A binder for this site had to cover exposed hydrophobic side chains, spread over helices and an adjoining loop, while accommodating the aspartates and glutamates around them. Burying nonpolar surface is generally favorable, but burying a carboxylate without a partner is costly. The target was the uncharacterized 14.6 kDa protein in the sodA1 3' region of Leptolyngbya boryana, and the binder was an 81-residue minibinder that met it with two helices.

Target sequence: MQTLAQMDILVVDDDPDTRDLLRFMLEDEGAIVTVAPNAKEALSLLERELPKLLVSDVAMPEMDGFELIGRVRELPKGETLPAIALTAYAREEDRQAALRSGFNDYLTKPVDPLELIRLVQQYCLAFPPDA

Starting binder: SEVTIRIEFTGDDPEQLRQAIEWILFIAEWLGLEIKVTVEGDTVKITIEGLSPGQAKAIRAGVVIIARTLGLKVEVKITED

Co-folded model of the target and the binder:
Amino acid sequence: MQTLAQMDILVVDDDPDTRDLLRFMLEDEGAIVTVAPNAKEALSLLERELPKLLVSDVAMPEMDGFELIGRVRELPKGETLPAIALTAYAREEDRQAALRSGFNDYLTKPVDPLELIRLVQQYCLAFPPDA
Amino acid sequence: SEVTIRIEFTGDDPEQLRQAIEWILFIAEWLGLEIKVTVEGDTVKITIEGLSPGQAKAIRAGVVIIARTLGLKVEVKITED
């Protein structure tokens, strides 16, 4: 509960079951989770206020996560926002593509809760909450 | 307040069934829960007891995701203990 206390995390995924699952996993550790069902709504939220961490699916219809992160990196203070990609692909090429597009790290689906929590903790400890 | 979730995965690819079981084992380890697994041909039956209603809702969501991702048929039943 206290490992992510007061950390604002934005989760972007077009699947409502994935949004529910990730919210539960992160909120169980104390995070404040906002969800978005697509990249357009995610960008609208990000333009208003940056979270401490972005977790985004890559494979989304219309605007995918690679395009989303590219747009995020152009926002004020968005260039340093920690961002984790969620992908169905575990190949090294897919990892490199996510990093080249602007994500800091990635997780494969189906998401292992222990790996998710560990990685999120790593980035939240490096970027403590802003006032 | 405790509930039981019963999950049945059905599929003709044993590797996909094994991956579904492995994901459930990850969840069980994370939550400190004991699970019971029975395999009958193309069907895997999983029972997890001692859940809060919130845990059961989250597991159901994850189970639906796994079945969709792996191409498995799934049935989920949640009952009060």

Nothing was measured in the lab: structures and outcomes alike came from computational prediction. Each design was made from the baseline, the best binder up to that point, and compared with it.

The first design changed I to Q at position 65, where the binder's second helix rested on target D17 and T18. Predicted affinity was about the same, and isoleucine stayed. Glutamine touched only D17, suggesting that this spot tolerated a polar side chain.

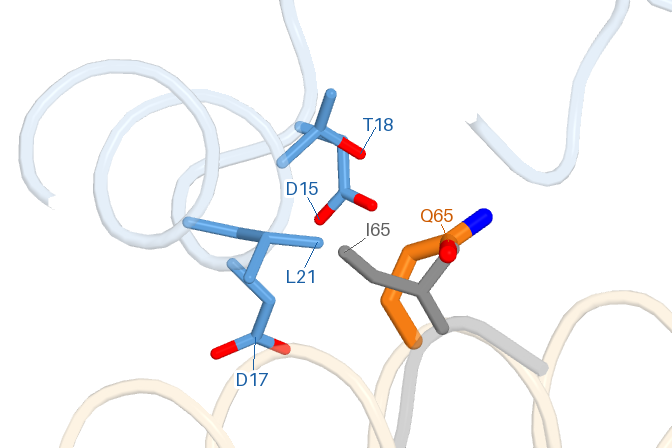
I to Q at position 65 near target D15, D17, T18 and L21, with the old side chain gray, the new one orange and target residues blue. Dashes in these pictures mark polar contacts in a single prediction; the text goes by what most predictions agree on, which may be fewer bonds.

On the first helix, F to K at position 26 replaced a ring that lay against target D112. The result was a large predicted gain, and K26 entered the baseline. Lysine kept the contact and added a salt bridge, probably suiting the carboxylate much better than a nonpolar ring had.

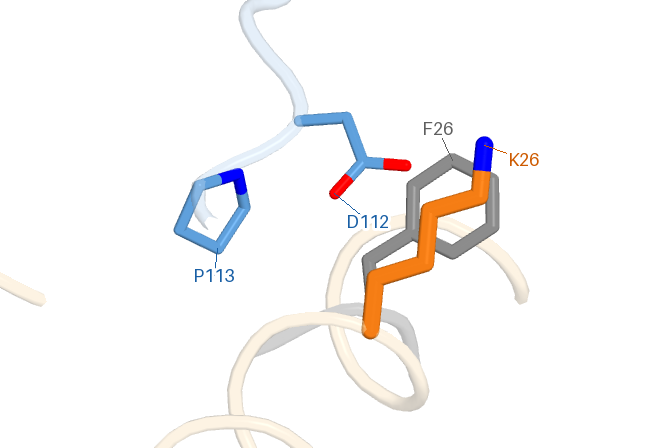
F to K at position 26, with target D112 and P113.

The next design combined W to M at position 23 with K to L at position 26. The tryptophan had touched target L21 and P110 and hydrogen-bonded to the V111 backbone, while the lysine paired with D112. This binder was predicted to bind far worse and was dropped. It could not be placed reliably on the target. Neither new side chain could supply the old polar interactions, a plausible cause, though their separate effects were unknown.

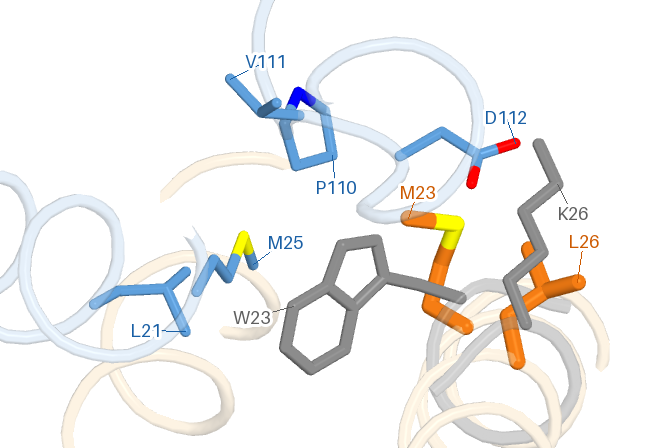
W to M at position 23 and K to L at position 26, with target L21, M25, P110, V111 and D112.

G to H at position 54 and Q to W at position 55 altered the second helix beside target F24, which the glycine grazed and the glutamine leaned on. Together they were predicted to impair binding severely, so the baseline stood. No dependable model of the complex emerged. Two adjacent rings may have crowded F24.

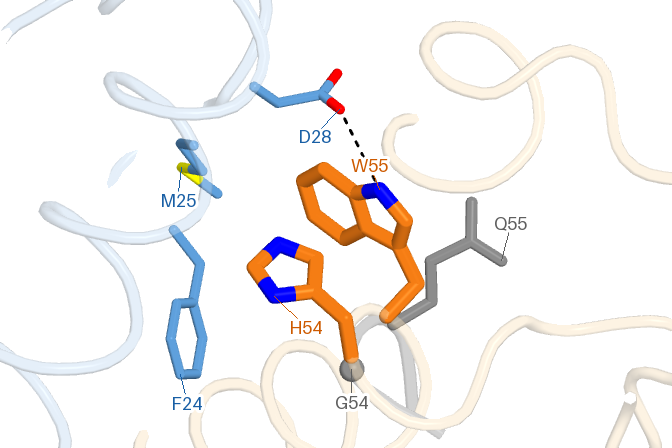
G to H at position 54 and Q to W at position 55, with target F24, M25 and D28.

Another design paired G to K at position 54, at the edge of target F24, with I to E at position 65, over target D17 and T18. It was roughly level by the score and was not kept. K54 lay against F24 and formed a salt bridge with target E27. E65 hydrogen-bonded to T18 but brought its negative charge near target D15, so favorable and unfavorable effects may have cancelled.

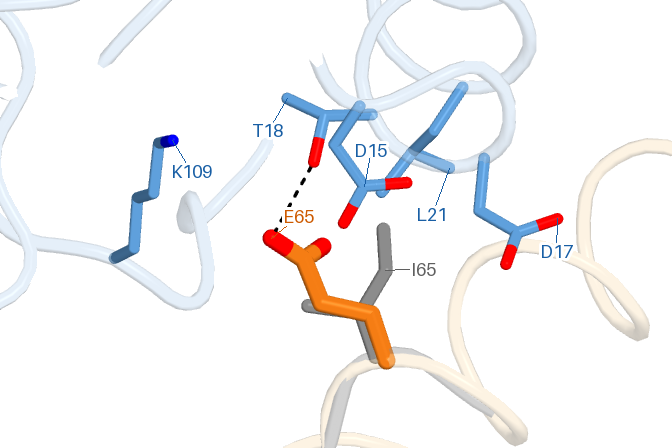
I to E at position 65, with target D15, D17, T18, L21 and K109.

W to Y at position 30 came with G to R at position 54, again beside target F24. From the first helix, W30 had covered target F24, M25, D28, P113, L114 and I117 and hydrogen-bonded to target E29. Predicted affinity was higher, and both substitutions were carried forward. Y30 hydrogen-bonded to the target's D28, E29 and M25 backbone while still touching L114 and I117. R54 rested on F24 and paired with target E27. Elsewhere, binder L31 reached F24, binder T69 replaced W23 against target P110, and binder E29 left L114. A better polar match to the acidic rim was a likely reason, but neither substitution was tested alone.

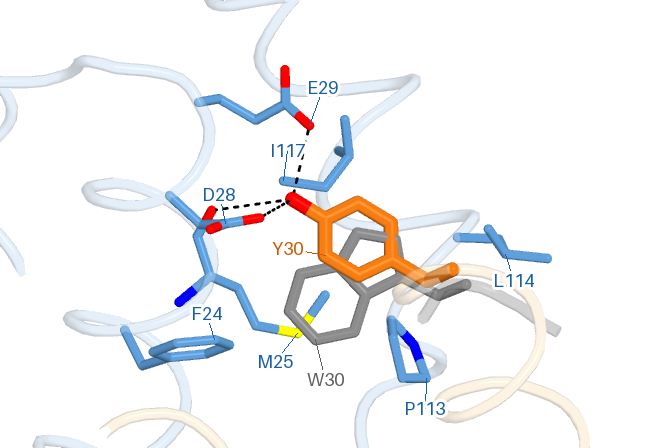
W to Y at position 30, with target F24, M25, D28, E29, P113, L114 and I117.

A to Y at position 61 replaced a methyl group that sat against target D17. A large predicted loss followed, and alanine was retained. The modelled placement was too uncertain to read contacts from, although tyrosine may have been too long for the space.

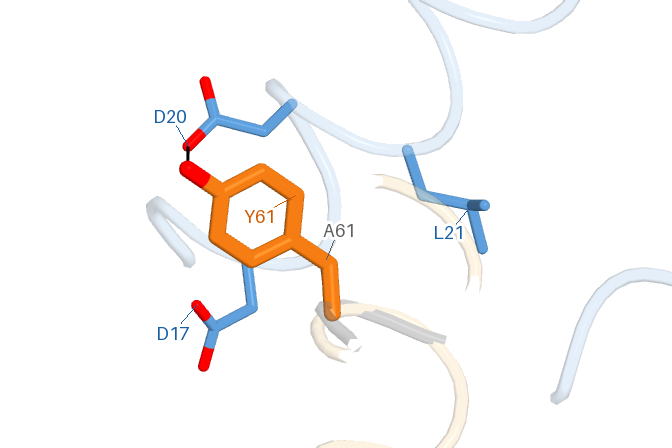
A to Y at position 61, with target D17, D20 and L21.

One helical turn along, V to R at position 64 changed another residue touching target D17. This design was predicted to bind better and became the baseline. Arginine preserved the contact and added a salt bridge, which suggested a benefit from matching the local negative charge.

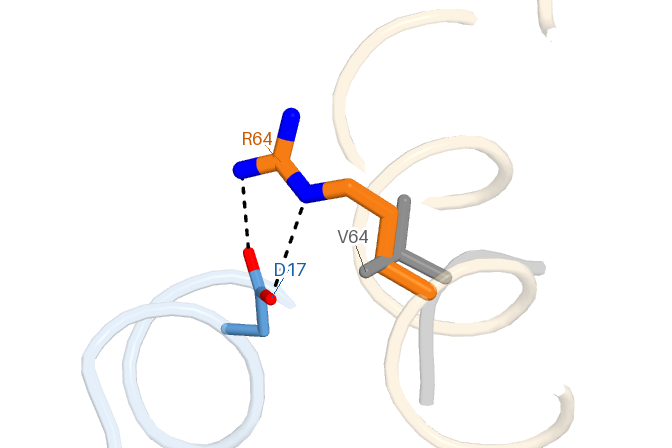
V to R at position 64, with target D17.

G to W at position 62 was tested with T to Y at position 69, both on the second helix. The glycine had scarcely reached target L21, and the threonine touched target P110. Predicted affinity hardly moved, and neither was adopted. W62 spread across target L21, P110, V111 and P113, while Y69 stayed on P110. Binder W23 gained P110 but lost L21 and its hydrogen bond to V111, and binder K26 lost its packing against D112. The design seemed to trade one set of contacts for another.

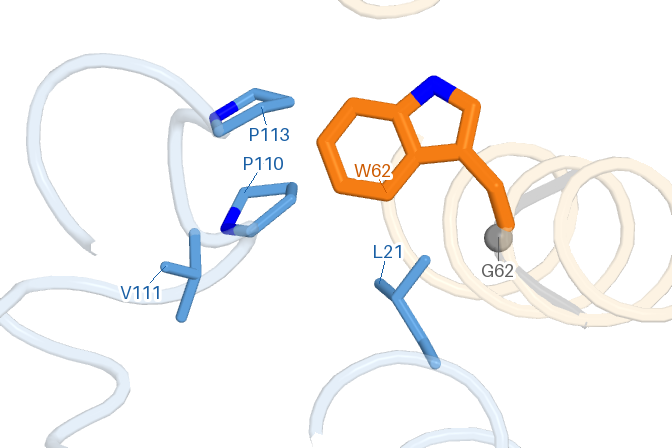
G to W at position 62, with target L21, P110, V111 and P113.

Next came I to L at position 27 and R to E at position 68. The isoleucine, on the first helix, had touched target P113, and the arginine, on the second, formed salt bridges with target D15 and D17. There was no clear predicted gain or loss, leaving the baseline unchanged. L27 reached target M25 as well as P113, and binder K26 and Y30 gained contacts. E68 sat near the like charge of D15, and binder R64 lost its hold on D17. Either the extra packing compensated, or these salt bridges mattered less than the R64 result had implied.

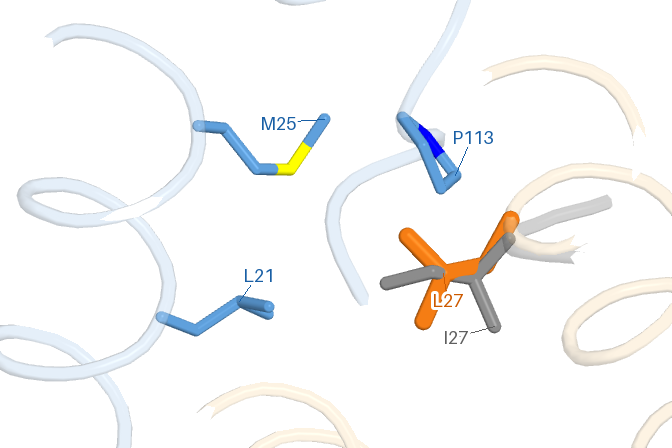
I to L at position 27, with target L21, M25 and P113.

A to G at position 58 removed a methyl group from against target F24, while G to M at position 62 added a side chain near target L21. The pair was predicted to bind about as well as the baseline and was set aside. G58 only brushed L21 and F24, whereas M62 contacted L21 and target P113. Binder W23 gained packing along the target loop but again gave up L21 and its hydrogen bond, and K26 packed less against target D112. These changes may have offset one another.

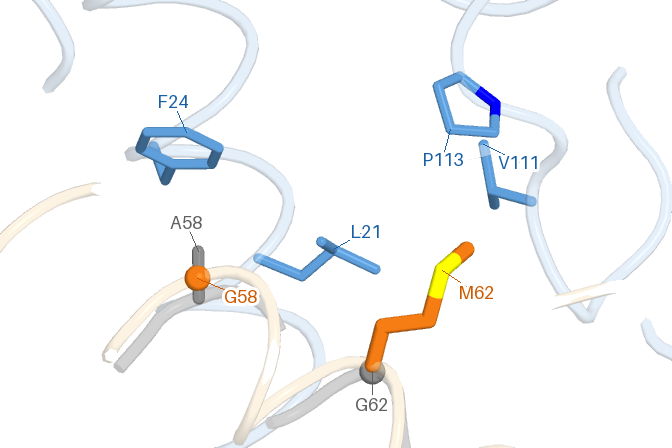
A to G at position 58 and G to M at position 62, with target L21, F24, V111 and P113.

A to H at position 61, against target D17, was combined with G to Y at position 62, just within reach of target L21. The design was slightly superior by the score and became the baseline. H61 hydrogen-bonded to D17 and touched target D20. Y62 covered L21 and target P113 and took over the V111 backbone hydrogen bond from binder W23, which now lay on target P110 and D112. Binder E29 also regained target L114. Rings able to both pack and hydrogen-bond may have suited this mixed surface, though the small gain could not be assigned to either.

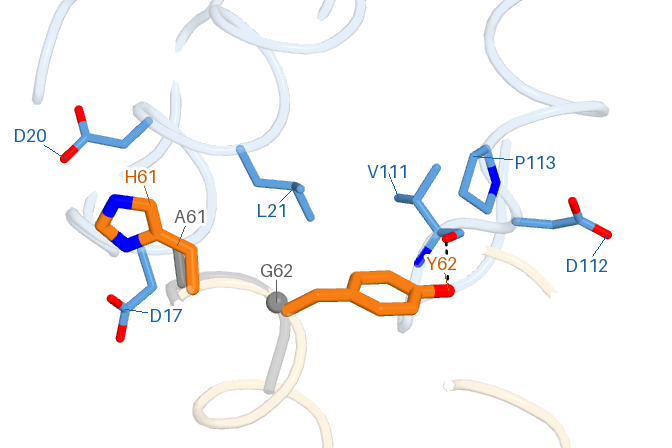
A to H at position 61 and G to Y at position 62, with target D17, D20, L21, V111, D112 and P113.

W to I at position 23 replaced the indole lying on target P110 and D112. Predicted affinity was far lower, and tryptophan stayed. Isoleucine made only glancing contact with P110, and binder K26, I27 and E29 lost packing against target D112, P113 and L114, respectively, although binder I65 gained L21. The large ring probably helped seat the first helix even without its hydrogen bond.

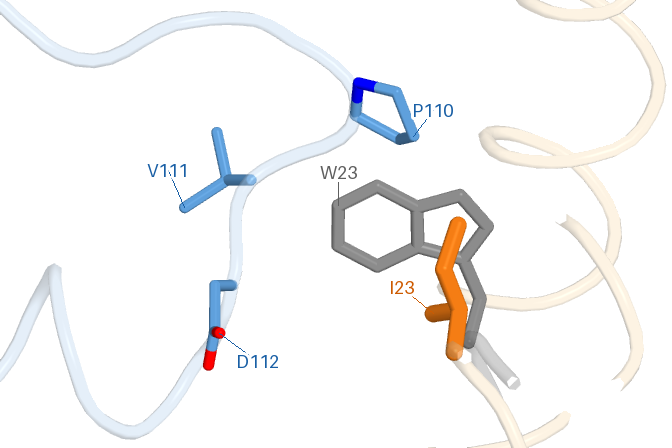
W to I at position 23, with target P110, V111 and D112.

I to M at position 65 exchanged the branched side chain on target D17 and T18 for a longer, flexible one. It was far inferior by the score and was discarded. Methionine touched target T18, L21, K109 and P110, and binder Y62 gained M25. However, binder Y30 lost its hydrogen bond to the M25 backbone, and both it and binder E29 left target L114. Since glutamine and glutamate had been tolerated in earlier baselines, lost branching was an unconvincing explanation. Methionine's reach toward the loop may instead have shifted the binder.

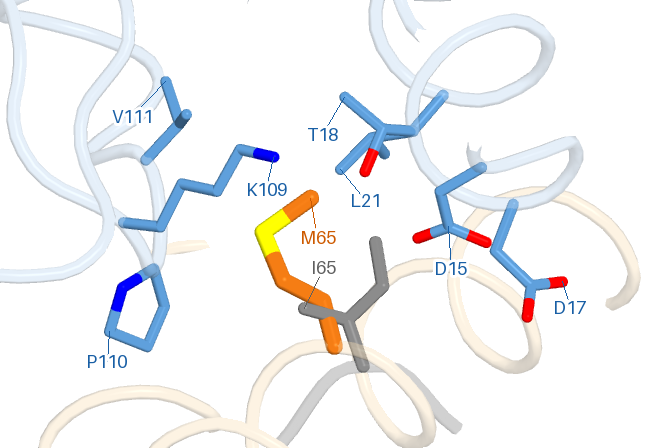
I to M at position 65, with target D15, D17, T18, L21, K109, P110 and V111.

The best design overall carried K26, Y30, R54, H61, Y62 and R64, and was predicted to bind far better than the start, with a confidently modelled interface.

Final binder: SEVTIRIEFTGDDPEQLRQAIEWILKIAEYLGLEIKVTVEGDTVKITIEGLSPRQAKAIRHYVRIIARTLGLKVEVKITED

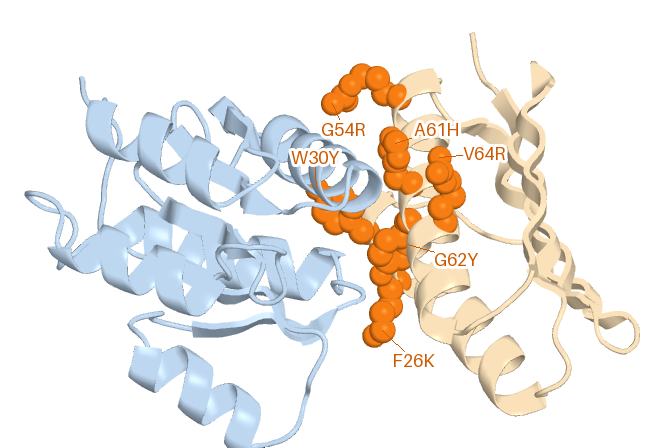
The final complex, with the target pale blue, the binder pale orange and side chains that differ from the start as orange spheres.

On the binder's first helix, the predictions favored tryptophan at position 23 against the target's P110 loop, a positive side chain at 26 beside target D112, and an aliphatic one at 27 on target P113. They also favored tyrosine at 30, where hydrophobic surface met the acidic rim, together with arginine at 54 over target F24, although its salt bridge to E27 was absent from the final model. Further along the second helix, they favored arginine at 64 near target D17 and, slightly, the hydrogen-bonding pair H61 and Y62, with isoleucine retained at 65. They argued against aliphatic replacements for W23, methionine at 65, tyrosine at 61, and histidine at 54 combined with tryptophan at 55. Additional contacts alone did not reliably raise predicted affinity, and the favored designs gave the target's acids polar or positive partners while keeping its hydrophobic center covered.